# Fitting an antibody to ribonuclease P protein

How does an antibody grip a surface that mixes oily side chains, positive charges and exposed backbone? Nonpolar groups gain from burial, while polar ones need partners to replace the water they lose. This site on the ribonuclease P protein component of *Porphyromonas macacae* poses both problems.

Target: MEPDKSPNTLTKAERLYLRDEIKDLFSNGKSFITYPLRVVYLLSDTPLQGVRCRIMVAVPKKRFKRAVKRNRIKRLIRESYRKNKHSWIAYLENNNKFAKVAFTMVGENLPDYKTIENAIKKTLYKIETQTLE

Starting antibody Fv: VH: QVQLLESGGGLVQPGGSLRLSCAASGFDFDLVDMSWVRQAPGKGLEWVSGIIGGFDYTYYADSVKGRFTISRDNSKNTLYLQMNSLRAEDTAVYYCARTIPGEIQIGAFDYWGQGTLVTVSS VL: QSVLTQPPSASGTPGQRVTISCSGSSSNIGRNHVSWYQQLPGTAPKLLIYKNNERPSGVPDRFSGSKSGTSASLAISGLQSEDEADYYCSAWDRSLSESVFGGGTKLTVL

Every structure and outcome here is computed, not measured. Numbering is sequential along each chain. Antibody residues are labelled VH or VL; unlabelled residues are the target's. Each step modifies, and is compared with, the working design, the best so far.

## VH Ile52→Thr / VL Arg94→Lys / VL Ser97→Gly

Q: VH Ile52 rests against Phe26, while VL Arg94 and VL Ser97 hydrogen-bond to Asn28 and Ser27 respectively. How do these mutations change affinity?

A: They probably lower it sharply. No reliable bound structure emerges, and no single mutation can be blamed.

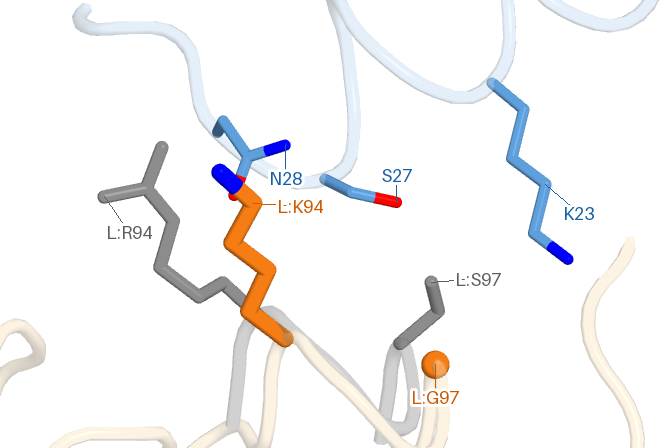
VL Arg94→Lys / VL Ser97→Gly near Lys23, Ser27 and Asn28, with old side chains gray, new ones orange and target residues blue. Only one of the repeated predictions is pictured each time, with dashes for its possible hydrogen bonds; only those that persist from model to model count as bonds in the text.

## VL Arg94→Ser

Q: VL Arg94, in CDR-L3, lies against Asn28 besides bonding to it. What happens to binding with serine here?

A: It probably deteriorates greatly. Serine bonds to Ser27's backbone but leaves Asn28, and VH Gly53 loses its backbone hydrogen bond to Arg38. Covering Asn28 may matter.

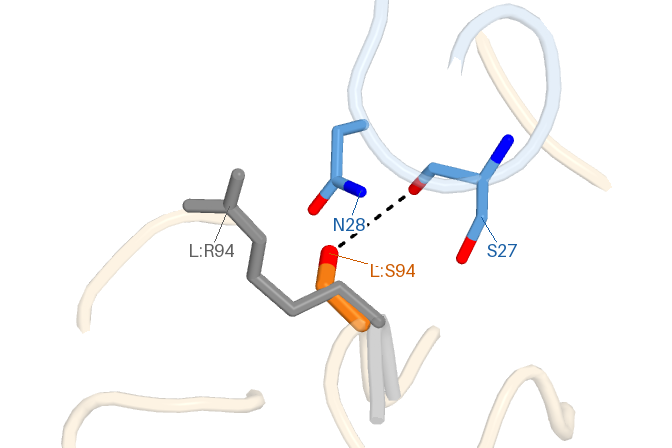
VL Arg94→Ser beside Ser27 and Asn28.

## VH Gly54→Arg

Q: The backbone of VH Gly54, in CDR-H2, hydrogen-bonds to Thr104. Arginine here: keep or toss?

A: Toss; predicted binding is far worse, with no dependable pose. There may be no room for a side chain.

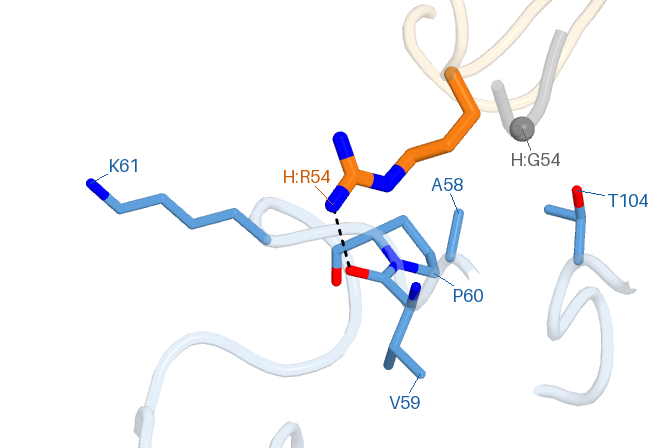
VH Gly54→Arg near Pro60, Lys61 and Thr104.

## VH Gly54→Trp

Q: How does affinity change if that glycine beside Thr104 becomes an uncharged tryptophan?

A: It probably falls steeply. The antibody again cannot be placed reliably, suggesting a problem of bulk or backbone shape beyond charge alone.

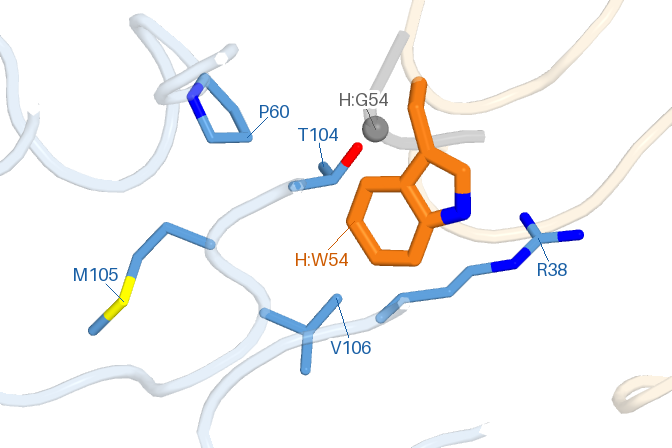
VH Gly54→Trp near Arg38, Thr104 and Val106.

## VH Asp28→Trp / VH Thr58→Pro / VH Ile104→Val

Q: VH Asp28 forms a salt bridge with Arg63 but sits near like-charged Glu108. VH Thr58 has no lasting contact, and VH Ile104, in CDR-H3, grazes Gly29 and Ser31. What happens to binding?

A: It probably improves, and all three enter the working design. The valine nestles against Lys30 and hydrogen-bonds to Ser31, backbone to backbone. Neither tryptophan nor proline holds a contact, and VH Tyr57 leaves Ile22. The smaller valine may let its loop approach the target's strand, though its contribution is not isolated.

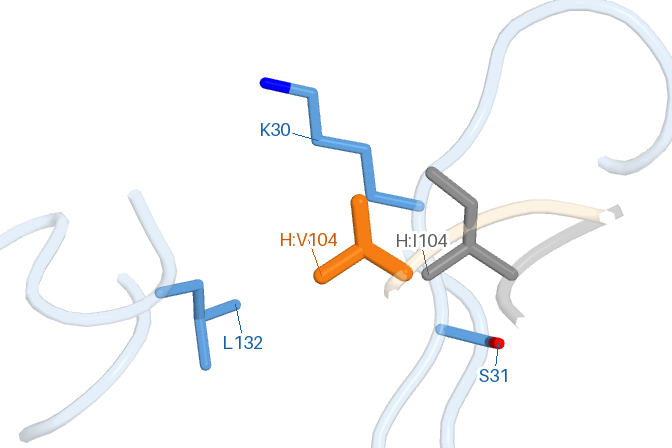
VH Ile104→Val with Lys30, Ser31 and Leu132.

## VH Trp28→Asp / VL Arg94→Leu / VL Ser97→Gly

Q: VH Trp28 has no stable partner, VL Arg94 covers and bonds to Asn28, and VL Ser97 bonds to Ser27. Keep or toss their replacements?

A: Keep all three; predicted binding improves. Leucine still covers Asn28, the aspartate and glycine make no regular contact, and VH Leu31 leaves Ile33. Both light-chain hydrogen bonds appear dispensable, but the contacts do not explain the gain.

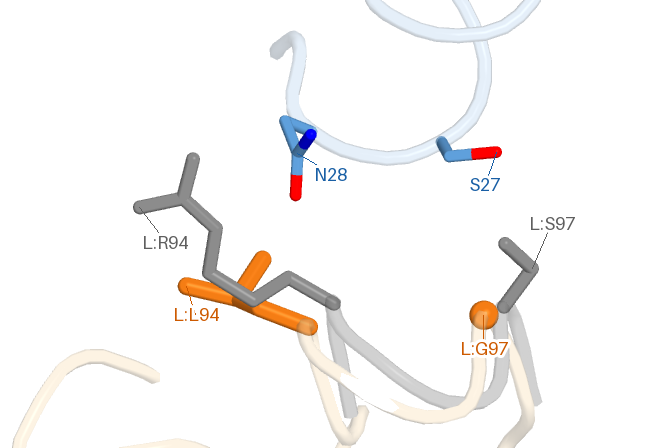
VL Arg94→Leu / VL Ser97→Gly beside Ser27 and Asn28.

## VH Leu31→Trp / VH Tyr57→Val / VH Ile106→Leu

Q: VH Leu31, in CDR-H1, touches Val106 and bonds through its backbone to Arg38. VH Tyr57 leans on Phe26, and VH Ile106 has no persistent contact. How does affinity respond?

A: It probably drops greatly. Tryptophan adds Ile33, valine adds Lys23, and VH Asp28 again approaches Arg63 and Glu108. However, VH Phe55 trades Arg38 and Val40 for Ala58, and VH Val104 loses its backbone pairing. Those losses may outweigh the additions.

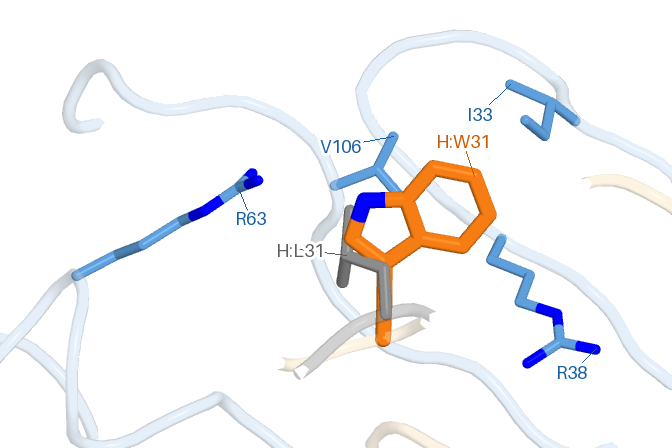
VH Leu31→Trp near Ile33, Arg38 and Val106, with the old binder overlaid on the new pose.

## VH Leu31→Trp / VH Tyr57→Val / VL Ser99→Gly

Q: The same VH mutations, beside Val106, Arg38 and Phe26, now accompany one at VL Ser99, which lacks a steady contact. What happens to binding?

A: It probably deteriorates badly, although both VH positions retain their contacts and tryptophan adds Ile33. The glycine stays unengaged. Suspicion falls on the repeated pair, without separating its members.

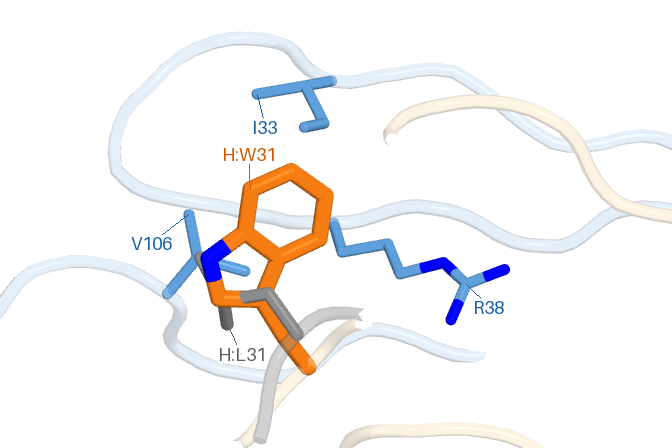
VH Leu31→Trp with Ile33, Arg38 and Val106, the old binder superimposed on the new pose.

## VH Asp56→Thr / VH Tyr59→Trp / VH Gly102→Asn

Q: VH Asp56 forms a salt bridge with Lys62. VH Tyr59 presses on Phe26 and bonds to its backbone, while VH Gly102 has no settled contact. Keep or toss these mutations?

A: Toss; computed binding is far worse, with no trustworthy pose. The lost charge or larger ring could be responsible, as could the loss of a flexible glycine.

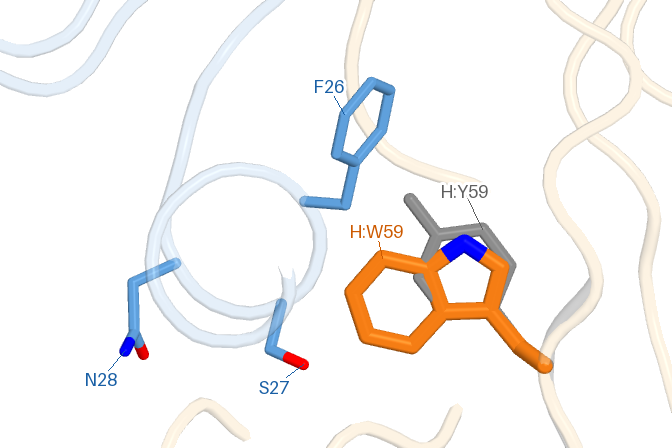
VH Tyr59→Trp near Phe26, Ser27 and Asn28, with the variant overlaid on the earlier pose.

## VH Gly53→Phe / VH Tyr59→Phe / VH Gln105→Ile

Q: VH Gly53 bonds to Arg38, VH Tyr59 bonds to Phe26's backbone, and VH Gln105 brushes Gly29. How do these oilier replacements change affinity?

A: They probably lower it greatly. VH Phe53 meets Arg38, Thr104 and Val106, and VH Phe59 stays against Phe26, but both hydrogen bonds vanish. Isoleucine finds no partner. The pose shifts, bringing new contacts with Arg63 and Met56 while pulling VH Phe55 off Arg38, Val40 and Thr104. Added bulk may be unseating CDR-H2.

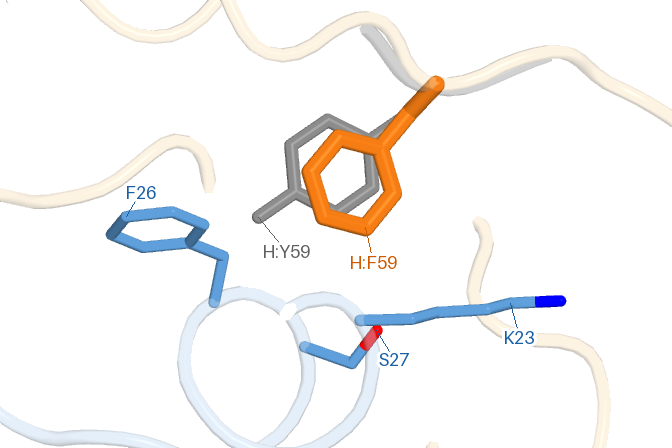
VH Tyr59→Phe near Lys23, Phe26 and Ser27, with the old binder overlaid on the new pose.

## VL Leu94→Asn

Q: VL Leu94 lies against Asn28. What happens to binding with asparagine here?

A: It probably improves, and the mutation joins the working design. The contact is unchanged, but an amide may suit this polar neighbour better than a similarly sized hydrocarbon does.

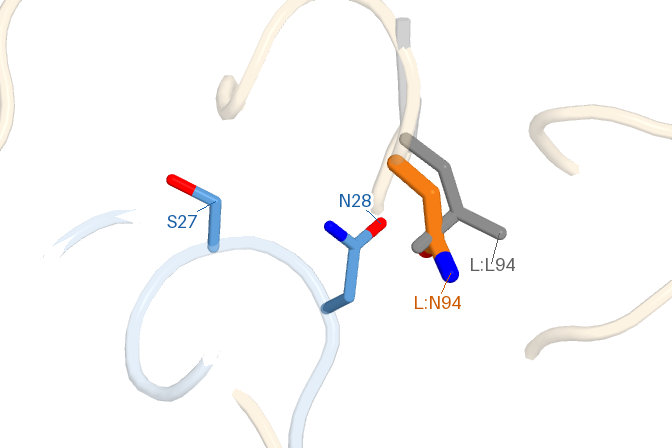
VL Leu94→Asn beside Ser27 and Asn28.

## VH Tyr57→Leu

Q: VH Tyr57 rests against Phe26. Leucine in its place: keep or toss?

A: Toss; predicted binding worsens greatly. Leucine touches Ile22 instead of Phe26. Although VH Asp30 no longer sits near like-charged Glu108, that apparently cannot compensate for losing the tyrosine.

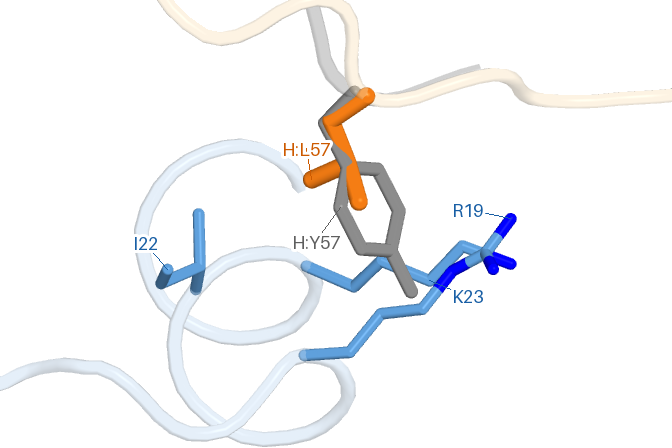
VH Tyr57→Leu near Arg19, Ile22 and Lys23, with the old binder overlaid on the new pose.

## VH Tyr57→Phe / VH Ile106→Ala / VL Asn94→Gly

Q: VH Tyr57 touches Phe26, VL Asn94 touches Asn28, and VH Ile106 touches nothing consistently. How does affinity change?

A: It probably falls sharply. Phenylalanine reaches Ile22, Lys23 and Phe26, alanine remains unengaged, and VH Asp30 moves clear of Glu108. But glycine only skims Ser27 and Asn28, and VH Val104 loses its backbone pairing. Either loss could contribute.

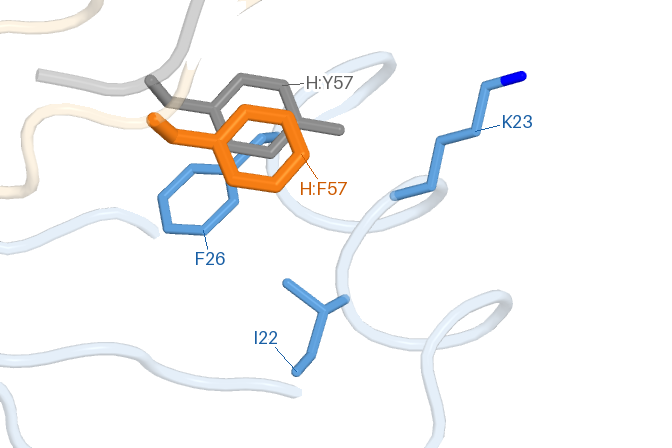
VH Tyr57→Phe with Ile22, Lys23 and Phe26.

## VL Lys51→Glu

Q: VL Lys51, in CDR-L2, makes no sustained target contact. What happens to binding when its charge is reversed?

A: It probably deteriorates. Glutamate has no sustained contact either, so the contacts offer no explanation.

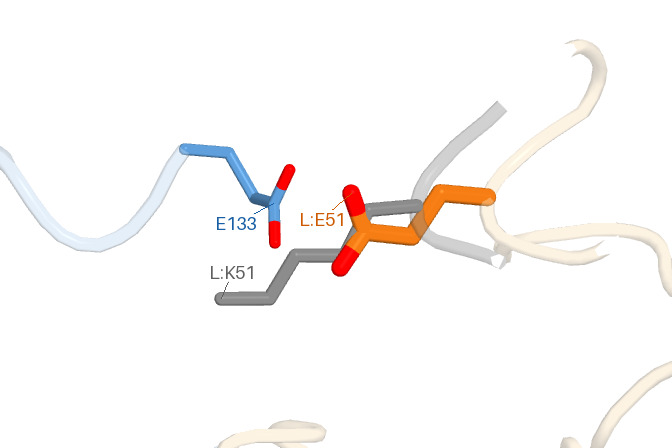
VL Lys51→Glu with Glu133.

## VH Gly54→Glu

Q: VH Gly54 now lightly touches Arg38, Thr104 and Val106. Glutamate here: keep or toss?

A: Toss; modelled binding is far worse, and the pose is uncertain. Despite the positive charge nearby, this position seems to need glycine's small size or backbone freedom.

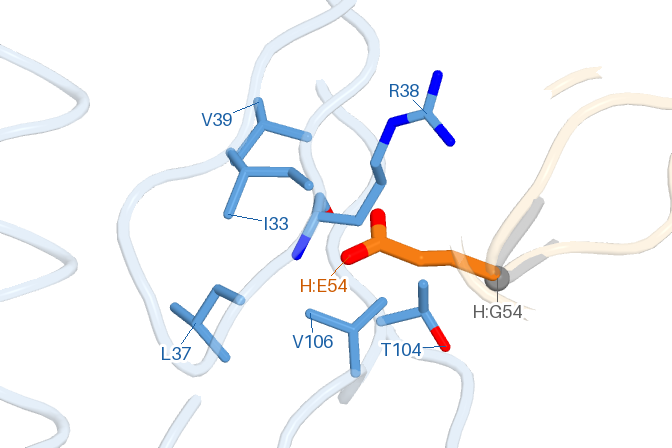
VH Gly54→Glu near Arg38, Thr104 and Val106, with the variant overlaid on the earlier pose.

## VH Tyr57→Phe / VH Val104→Gly / VL Leu96→Thr

Q: VH Tyr57 meets Phe26, VH Val104 engages Lys30 and Ser31, and VL Leu96 has no regular partner. How do these mutations change affinity?

A: They probably lower it greatly. Phenylalanine retains Phe26 and threonine stays unengaged, but glycine merely brushes Ser31. VL Asn94 trades Asn28 for a bond to Ser27's backbone. Glycine may loosen CDR-H3, though the missing tyrosine hydroxyl could also matter.

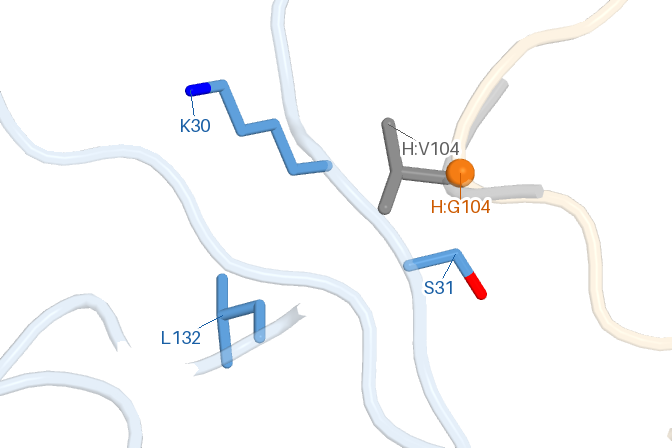
VH Val104→Gly with Lys30, Ser31 and Leu132.

## What this target wants

The best design overall emerges from the VL Leu94→Asn step. Relative to the start it carries VH Thr58→Pro / VH Ile104→Val / VL Arg94→Asn / VL Ser97→Gly, and it is predicted to bind far better, through a confidently modelled interface.

Final design: VH: QVQLLESGGGLVQPGGSLRLSCAASGFDFDLVDMSWVRQAPGKGLEWVSGIIGGFDYPYYADSVKGRFTISRDNSKNTLYLQMNSLRAEDTAVYYCARTIPGEVQIGAFDYWGQGTLVTVSS VL: QSVLTQPPSASGTPGQRVTISCSGSSSNIGRNHVSWYQQLPGTAPKLLIYKNNERPSGVPDRFSGSKSGTSASLAISGLQSEDEADYYCSAWDNSLGESVFGGGTKLTVL

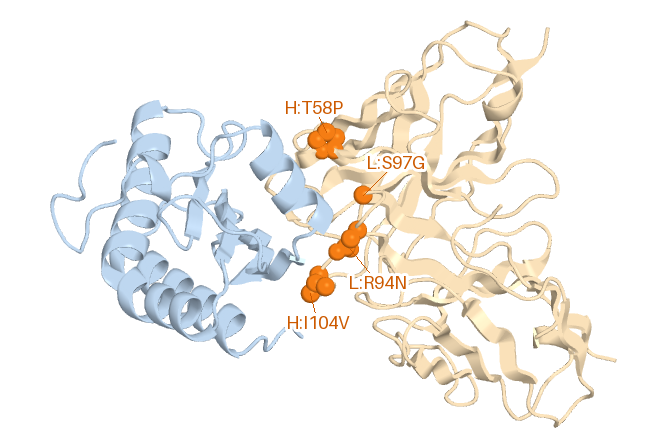
The final complex, target pale blue and binder pale orange, with side chains that differ from the start as orange spheres.

The predictions favor a hydrophobic centre built on CDR-H2. VH Ile52, VH Phe55, VH Tyr57 and VH Tyr59 gather around Phe26, with VH Phe55 also spanning the strands at Arg38–Val40 and Ala102–Thr104. They favor glycine at VH position 54, and more tentatively at 53. Arg38 is held by a salt bridge from VH Asp33 and by the backbones of VH Leu31 and VH Gly53, while VH Asp30 pairs with Arg63.

Around that centre, they favor valine at VH position 104, paired with Ser31's backbone, and a side chain at VL position 94 that covers Asn28, preferably asparagine. They disfavor replacing VH Gly54 or VH Tyr57, shrinking VL position 94 to serine or glycine, placing glutamate at VL position 51, and gaining new contacts at the cost of displacing VH Phe55.